# Mutating a minibinder against penicillinase repressor

Target, penicillinase repressor: MTNHSVPTLGDLEIAVLEDIWRFGPSDTKAVYARIGKSRSISLNTVQSTLERLFRKAMLQREKISHAYEYSARVSRRELIQKLVESTVRRVAGPQPDALLSAFVDLAARADDDQLKRLEELIARRRAELDQP

Starting binder: SYSVTEKLIALFLSVMFVFGTIRGIPPKELFKMLLMILSVAMPDASYEYIVDLTKLMERGVKESKEATPEQKKEAIKFLKEEIKYYEEKAKQ

Here is the predicted structure of the unmutated complex.
């Protein structure tokens, strides 16, 4: 495993986000009770993970009494769209094209028409990479 | 055995792995980005599915006409290690 700093979401960050999508707005103790003990991670680790998700604009928070309550700022669908767009920009260059749009729609939901459209777009993109 | 959605996600991720390899993205970094998409899109994906996805990536790299021999060697070596890892996870 490399020591590279990755600006994306880590495994624990995704697990916490999944927990909040499932159970709704939560404070640190509630998230810790659901996933912290089973994953052998401390309350402080859950708190820092929530703070990182807030700083990454994945969560929002409101102070209720003397503690923050965290809620999702993005849906699962919105996060998938964001991750796909970021990845396509890195692998295909700075300008997304019709391939990006088809892949995002497909990743969020699928039907037979989208499968056929995706196959056609992939074939077109590979042909473009072969041309000078 | 896989649904239309599962097949389309695997196709998308495998195509992105091949494109990323051609662009010179290190295989480990590329794989991590793509598996993060998988983990959000398919939180219940089995280890067997991940093995099949990783094999599809390996096939795509081997069949690429655009990737250099050095890119192929590095990516295929990495992917074979990941296949072995996830095959062991699937047995547990």
């Amino acid at each position: 495993m490399t020591n590279h700093s990755v600006p994306t979401l880590g495994d624990l960050e995704i697990a916490v986000l999944e927990d909040i999508w499932r159970f709704g707005p939560s404070d640190t103790k509630a998230v810790y009770a659901r996933i912290g003990k089973s994953r052998s991670i401390s309350l402080n680790t859950v708190q820092s993970t929530l703070e990182r998700l807030f700083r990454k604009a994945m969560l929002q928070r409101e102070k209720i009494s003397h503690a923050y309550e965290y809620s999702a700022r993005v849906s699962r669908r919105e996060l998938i769209q964001k991750l796909v767009e970021s990845t396509v920009r890195r692998v295909a260059g700075p300008q997304p094209d019709a391939l990006l749009s088809a892949f995002v729609d497909l990743a969020a939901r699928a039907d037979d028409d989208q499968l056929k459209r995706l196959e056609e777009l992939i074939a077109r993109r590979r042909a473009e990479l072969d041309q000078p | 055995s896989y649904s239309v959605t599962e097949k389309l996600i695997a196709l998308f991720l495998s195509v992105m792995f091949v494109f990323g390899t051609i662009r010179g993205i290190p295989p480990k970094e590329l794989f991590k980005m793509l598996l993060m998409i998988l983990s959000v899109a398919m939180p219940d994906a089995s280890y067997e599915y991940i093995v099949d996805l990783t094999k599809l990536m390996e096939r795509g790299v081997k069949e690429s006409k655009e990737a250099t021999p050095e890119q192929k060697k590095e990516a295929i070596k990495f992917l074979k290690e990941e296949i072995k890892y996830y095959e062991e996870k699937a047995k547990q």

All structures and binding outcomes here were computed by a model, and none was measured.

## The target-facing sides of helices 1 and 2

Step 1 changed the binder's Phe12 to Leu, Met16 to Gln and Thr21 to Val, all in helix 1, and predicted binding was greatly reduced. Phe12 had rested against the target's Val84 and Phe103, and Met16 against its Val88, while Thr21 had no steady partner. The variant could not be placed reliably. A smaller residue at 12 and a polar one at 16 probably suited this greasy surface poorly, though their effects were not separated here.

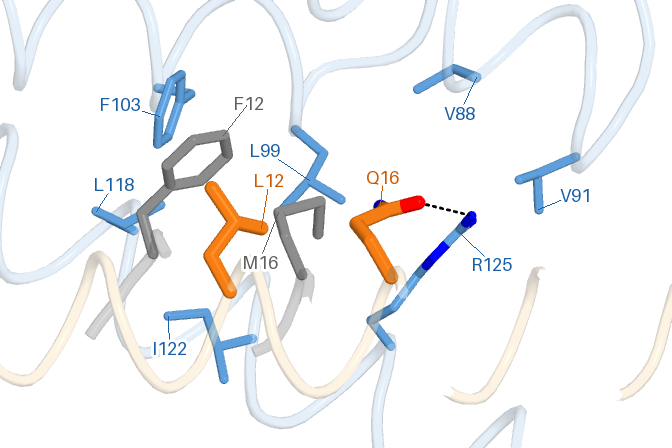
Met16 to Gln and Phe12 to Leu, with old side chains gray, new ones orange and target residues, including Val88 and Phe103, blue. Throughout, dashed lines are the polar contacts of just the one model drawn; the text follows the consensus of the predictions, so the two can differ.

In step 2, Met33 to Trp in helix 2 improved predicted binding and became the baseline. Methionine had touched the target's Arg90. Tryptophan kept that contact, reached the target's Val6 and Leu83, and hydrogen-bonded to its Thr87, so the broad ring and its NH plausibly both helped. The binder also shifted: Met16 and Phe19 met target Leu100 and Pro43 met target Glu18, while Glu29 lost its salt bridge to target Arg90.

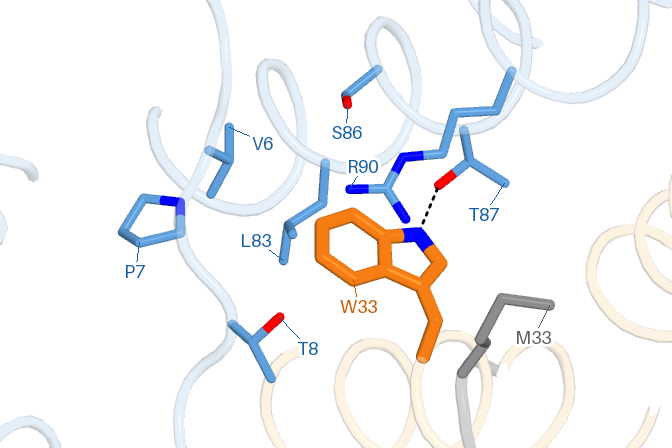
Met33 to Trp among target residues including Val6, Leu83, Thr87 and Arg90.

## Helix 3, away from the target

Predicted binding was sharply reduced in step 3 by Gly60 to Leu. This helix 3 glycine had no steady target contact, so the interface does not explain why no dependable complex emerged. Leucine may have crowded the binder's own fold.

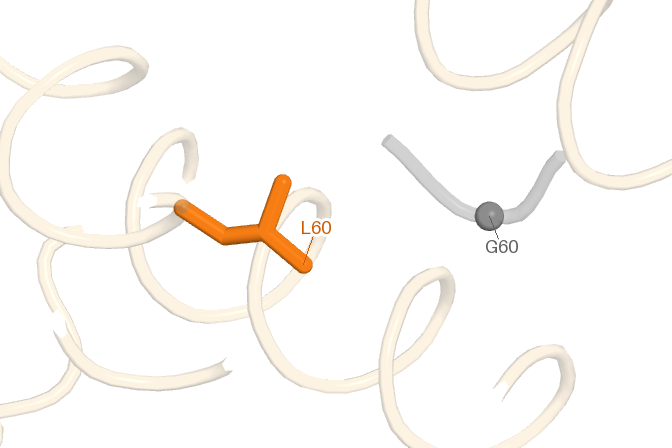
Gly60 to Leu overlaid on the earlier pose, with no target residue near enough to draw.

## The contact helices and their connecting loop

Step 4 combined Leu8 to Ile, Leu11 to Asp and Ile37 to Pro, which greatly reduced predicted binding. In helix 1, Leu8 had touched target Leu115 and Leu11 target Ile122. In helix 2, Ile37 had lain against target Leu83 and Thr87. The model found no convincing arrangement. Proline disrupts helices and aspartate is costly to bury, so either could have been responsible.

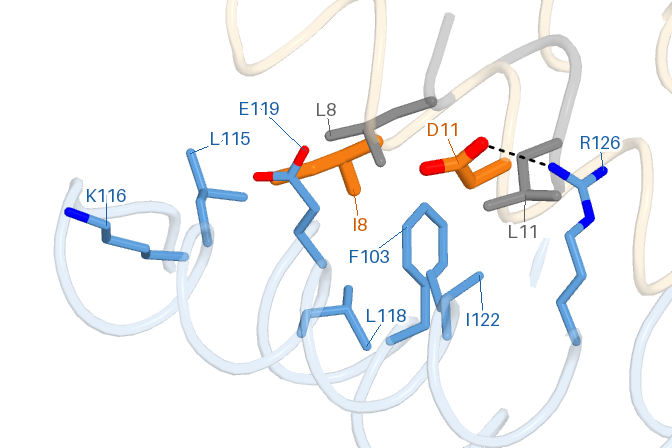
Leu8 to Ile and Leu11 to Asp near target residues including Leu115, Leu118 and Ile122.

Ile25 to Arg, in the connecting loop, reduced predicted binding in step 5. Isoleucine had only grazed the target's Arg90 and Val91, whereas arginine hydrogen-bonded to the Arg90 backbone. That bond may not have repaid the cost of bringing like charges together.

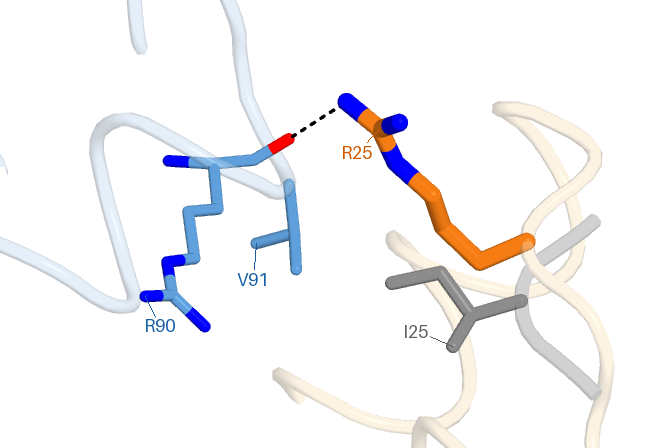
Ile25 to Arg beside target Arg90 and Val91.

Step 6 tried Phe12 to Leu alone, and predicted binding was strongly reduced. The ring had spanned the target's Val84, Thr87 and Phe103, but leucine reached only Phe103. Contacts with target Leu100 and Glu18 disappeared elsewhere too. This site appeared to need the reach of an aromatic ring as well as hydrophobicity, which also fits step 1.

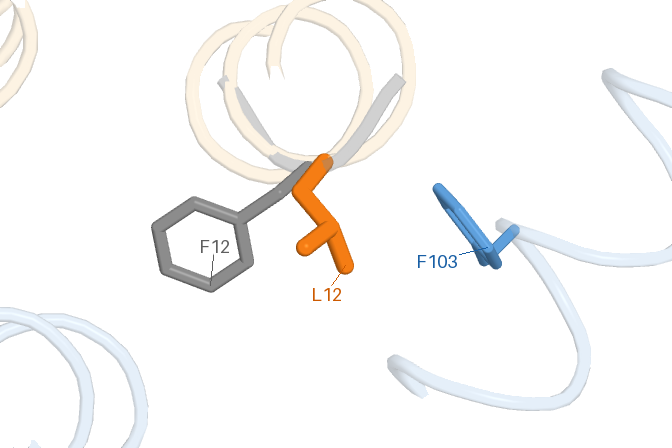
Phe12 to Leu beside target Phe103, with the old binder overlaid on the new pose.

With Ser39 to Val in helix 2, step 7 reduced predicted binding. Both side chains touched target Ile14, so the local contact offers little explanation. Elsewhere the binder gained contacts with target Leu118 and Val88 but lost those with Leu100 and Glu18. Valine branches close to the backbone and may have sat awkwardly in the helix.

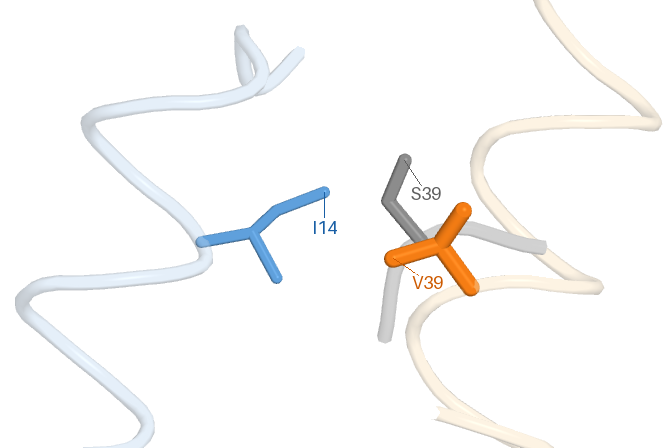
Ser39 to Val next to target Ile14.

Step 8, Met16 to Leu, left predicted binding much reduced. Methionine had nestled among the target's Thr87, Val88, Val91 and Leu100, while leucine touched its Val88 and Leu99. The binder moved, making some new contacts but separating Leu11 from target Ile122 and Trp33 from target Leu83. A flexible, unbranched chain probably fitted here better than a forked one.

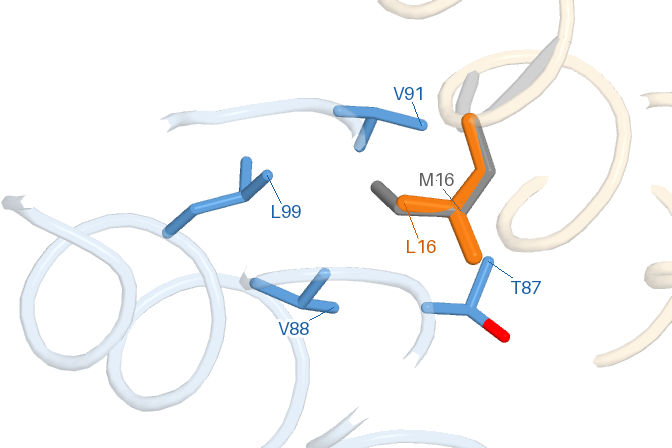
Met16 to Leu with target Thr87, Val88, Val91 and Leu99, the old binder overlaid on the new pose.

Predicted binding was essentially unchanged by Val4 to Thr in step 9, and the mutation was not kept. Near the start of helix 1, valine had merely brushed target Leu115 and Glu119, and threonine had no steady partner. In this pose there was apparently little to lose.

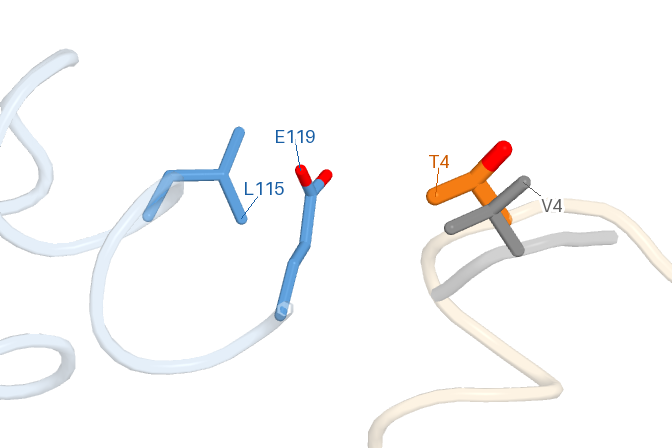
Val4 to Thr near target Leu115 and Glu119.

## Along helix 2

In step 10, Val40 to Ala greatly reduced predicted binding. Valine had sat among the target's Trp21, Leu79, Ile80 and Leu83, with a backbone hydrogen bond to its Arg76. The alanine variant had no reliable placement. Since alanine offers the same backbone, the likelier cause was an underfilled hydrophobic pocket.

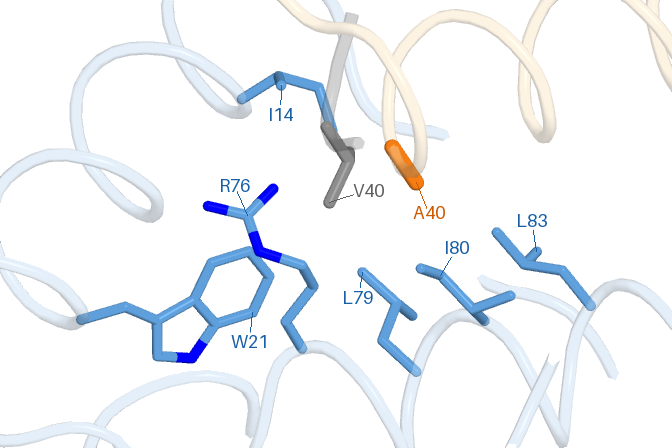
Val40 to Ala with target Ile14, Trp21, Arg76, Leu79, Ile80 and Leu83.

Step 11 swapped Lys32 to Arg, leaving predicted binding about the same and the baseline in place. Neither residue held a steady target contact, and keeping the charge at such a position would be expected to matter little.

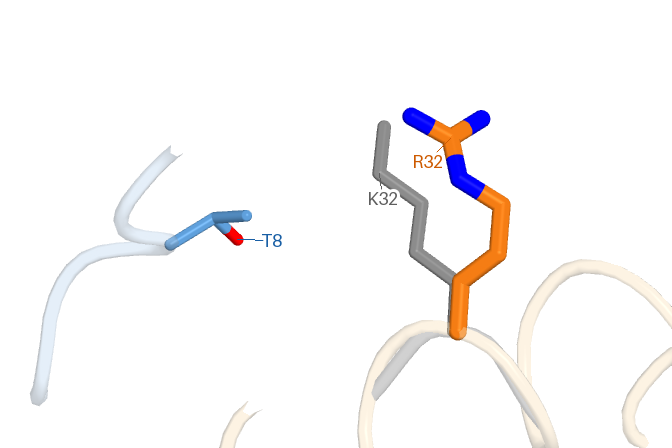
Lys32 to Arg near target Thr8.

Leu11 to Glu, Trp33 to Leu and Leu34 to Phe came together in step 12, and predicted binding was heavily reduced. Leu11 had touched target Ile122, Trp33 had hydrogen-bonded to target Thr87, and Leu34 had skimmed that same threonine. No trustworthy complex resulted. The new charge, the lost indole ring and the added bulk were all possible causes.

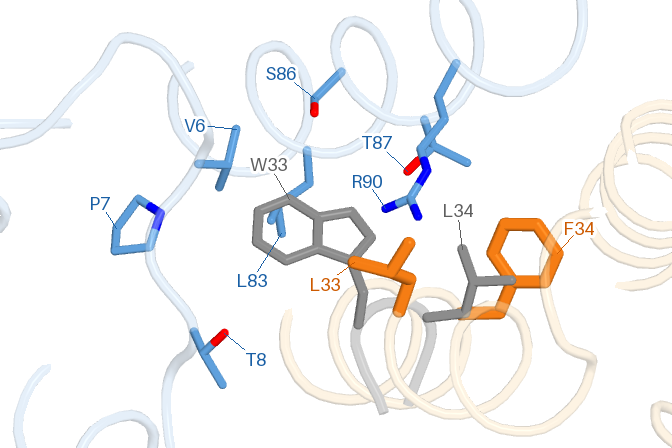
Trp33 to Leu and Leu34 to Phe near target residues including Leu83, Thr87 and Arg90.

## Helix 1 from end to end, and nearby helix 2

Step 13 made Leu11 to Val on its own, which reduced predicted binding. The contact with target Ile122 gave way to glancing ones with its Leu106 and Leu118, and the shifted binder lost touch with target Leu100. Valine was perhaps too short, or less comfortable in a helix.

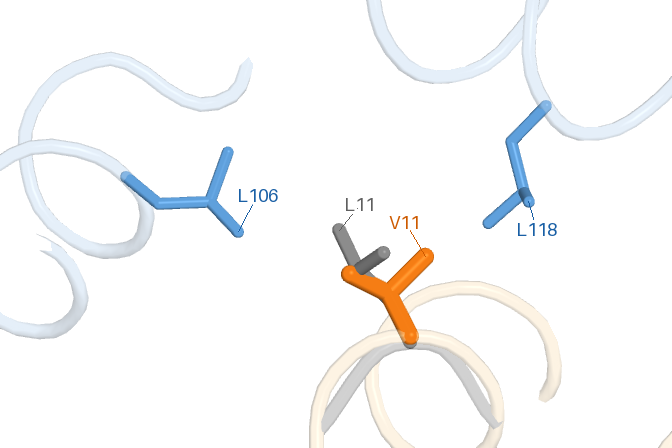
Leu11 to Val with target Leu106 and Leu118, the old binder overlaid on the new pose.

Predicted binding was severely reduced in step 14 by Arg23 to Leu. At the end of helix 1, arginine had leaned on target Val91, and the variant could not be placed with confidence. That contact hardly explains the result, since leucine should also pack against valine. Arginine's length or charge may have mattered.

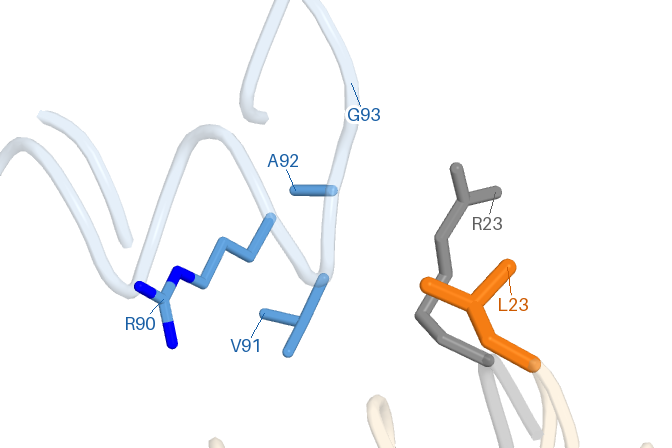
Arg23 to Leu beside target Arg90, Val91, Ala92 and Gly93.

Step 15 combined Thr5 to Asp, Leu11 to Gln and Trp33 to Met, and predicted binding improved, making this the baseline. Thr5 had lacked a steady partner, whereas Asp5 formed a salt bridge with target Arg117. Position 11 moved from target Ile122 to target Phe103 and Leu106. The restored Met33 kept only target Arg90.

The binder shifted as well, bringing Val4 against the target's Asp113, Gln114 and Arg117 while Met16 left its Val88 and Leu100. Better seating of the start of helix 1 may have outweighed the loss of tryptophan, but no single mutation can take the credit.

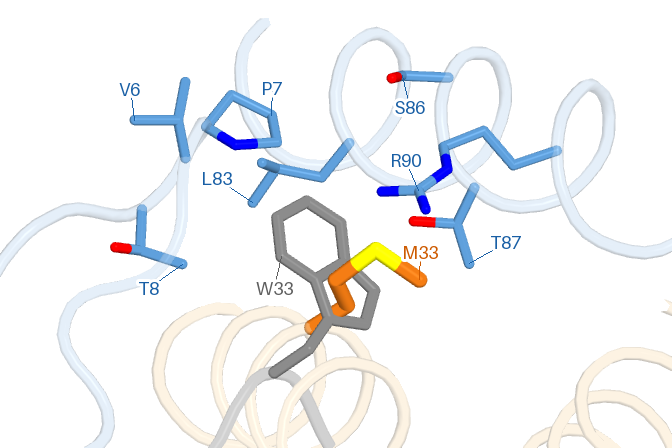
Trp33 to Met among target residues including Val6, Leu83, Thr87 and Arg90.

In step 16, Phe19 to Trp, Arg23 to Asn and Lys32 to Thr greatly reduced predicted binding. Phe19 had fitted against the target's Val91, Ala98, Leu99 and Ala102. Tryptophan kept the alanines but traded Val91 and Leu99 for target Ser101 and a hydrogen bond to Asp105. Asn23 bonded to the target's Val91 backbone, and Thr32 lost a faint contact with its Thr8. The binder's Lys7 also lost its salt bridge to target Asp111. New hydrogen bonds apparently did not make up for these losses, though the blame cannot be divided.

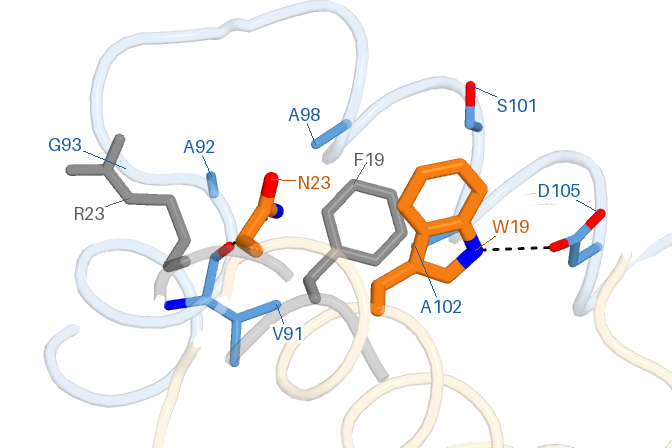
Phe19 to Trp and Arg23 to Asn with target residues including Val91, Ala98, Ala102 and Asp105.

Step 17 repeated Val4 to Thr, and this time predicted binding was reduced. Threonine kept target Gln114 and Arg117 but lost Asp113, and the binder's Gln11 lost target Phe103. Valine was now more engaged than in step 9, which probably explains why exchanging a methyl for a hydroxyl had become costly.

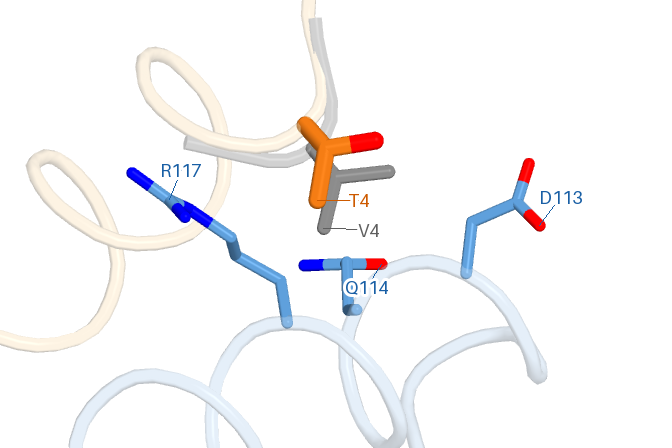
Val4 to Thr with target Asp113, Gln114 and Arg117.

## The starts of helices 2 and 1

Lys28 to Glu in helix 2 left predicted binding effectively unchanged in step 18 and was not carried forward. Neither side chain had a steady target partner, which fits the tolerance of a charge reversal.

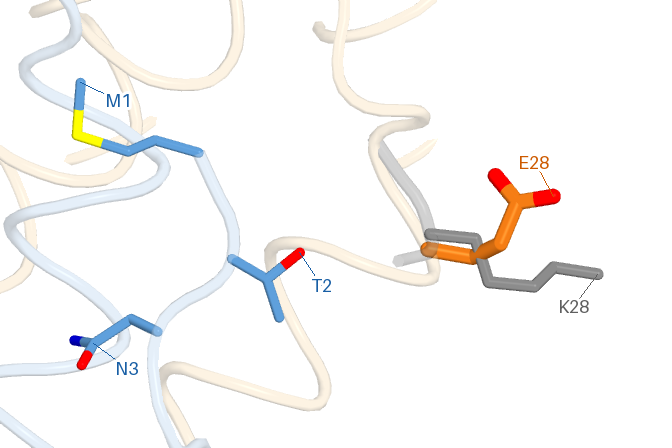
Lys28 to Glu near target Met1, Thr2 and Asn3.

In step 19, predicted binding held about level after Ser3 to Thr, in the loop before helix 1. Neither residue steadily touched the target. The binder's Arg23 gained a hydrogen bond to the target's Arg90 backbone without evident benefit, and the baseline stayed.

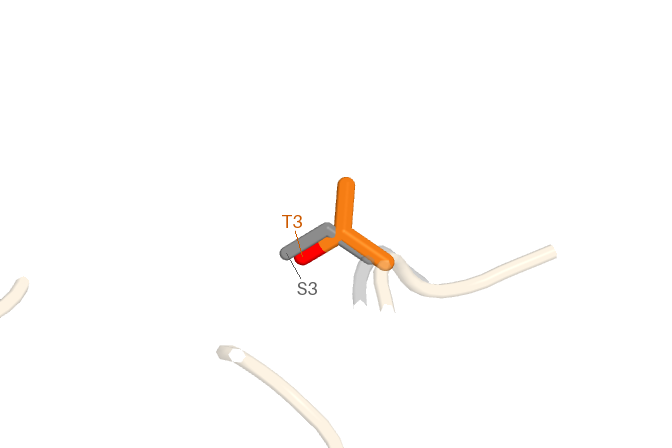
Ser3 to Thr, with no target residue near enough to draw.

## The whole interface

The best design came from step 15: SYSVDEKLIAQFLSVMFVFGTIRGIPPKELFKMLLMILSVAMPDASYEYIVDLTKLMERGVKESKEATPEQKKEAIKFLKEEIKYYEEKAKQ

Its modelled interface was confident, and its predicted binding was greatly improved over the start. Because position 33 had returned to methionine, its only net mutations were Thr5 to Asp and Leu11 to Gln.

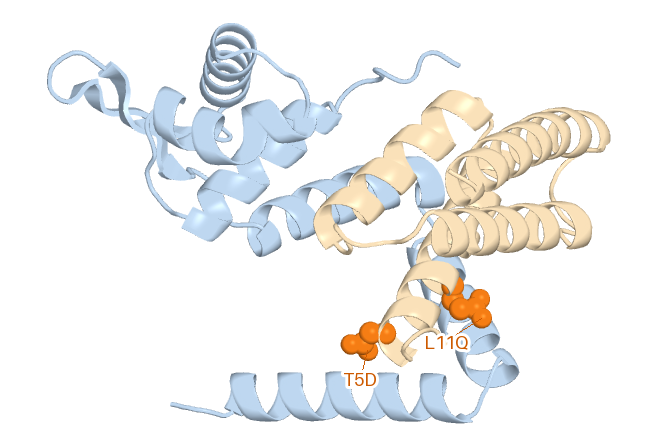
The final complex, with the target pale blue, the binder pale orange and side chains that differ from the start as orange spheres.

The predictions favored a hydrophobic face built from helices 1 and 2, with closely fitted shapes. The clearest preferences were an aromatic ring at binder position 12 against target Val84 and Phe103, flexible methionine at 16 beside target Thr87 and Val91, and valine's bulk at 40 against target Trp21, Leu79 and Ile80. Arginine at 23 was strongly preferred to leucine. The binder's Leu8, Val15, Phe19, Met36 and Ile37 filled out this face, though none was tested alone.

At the start of helix 1, the favored design paired Val4 with complementary charges, Asp5 facing target Arg117 and Lys7 facing target Asp111. Position 11 did best with uncharged side chains longer than valine, and tryptophan at 33 helped in one setting without being essential.

The predictions argued against shrinking the hydrophobic anchors, branching at 16 or 39, arginine at 25 and bulk at Gly60. Acidic residues at 11 and proline at 37 were also suspect, but appeared only alongside other mutations. An extra hydrogen bond was no guarantee of better predicted binding, especially when hydrophobic packing was lost with it.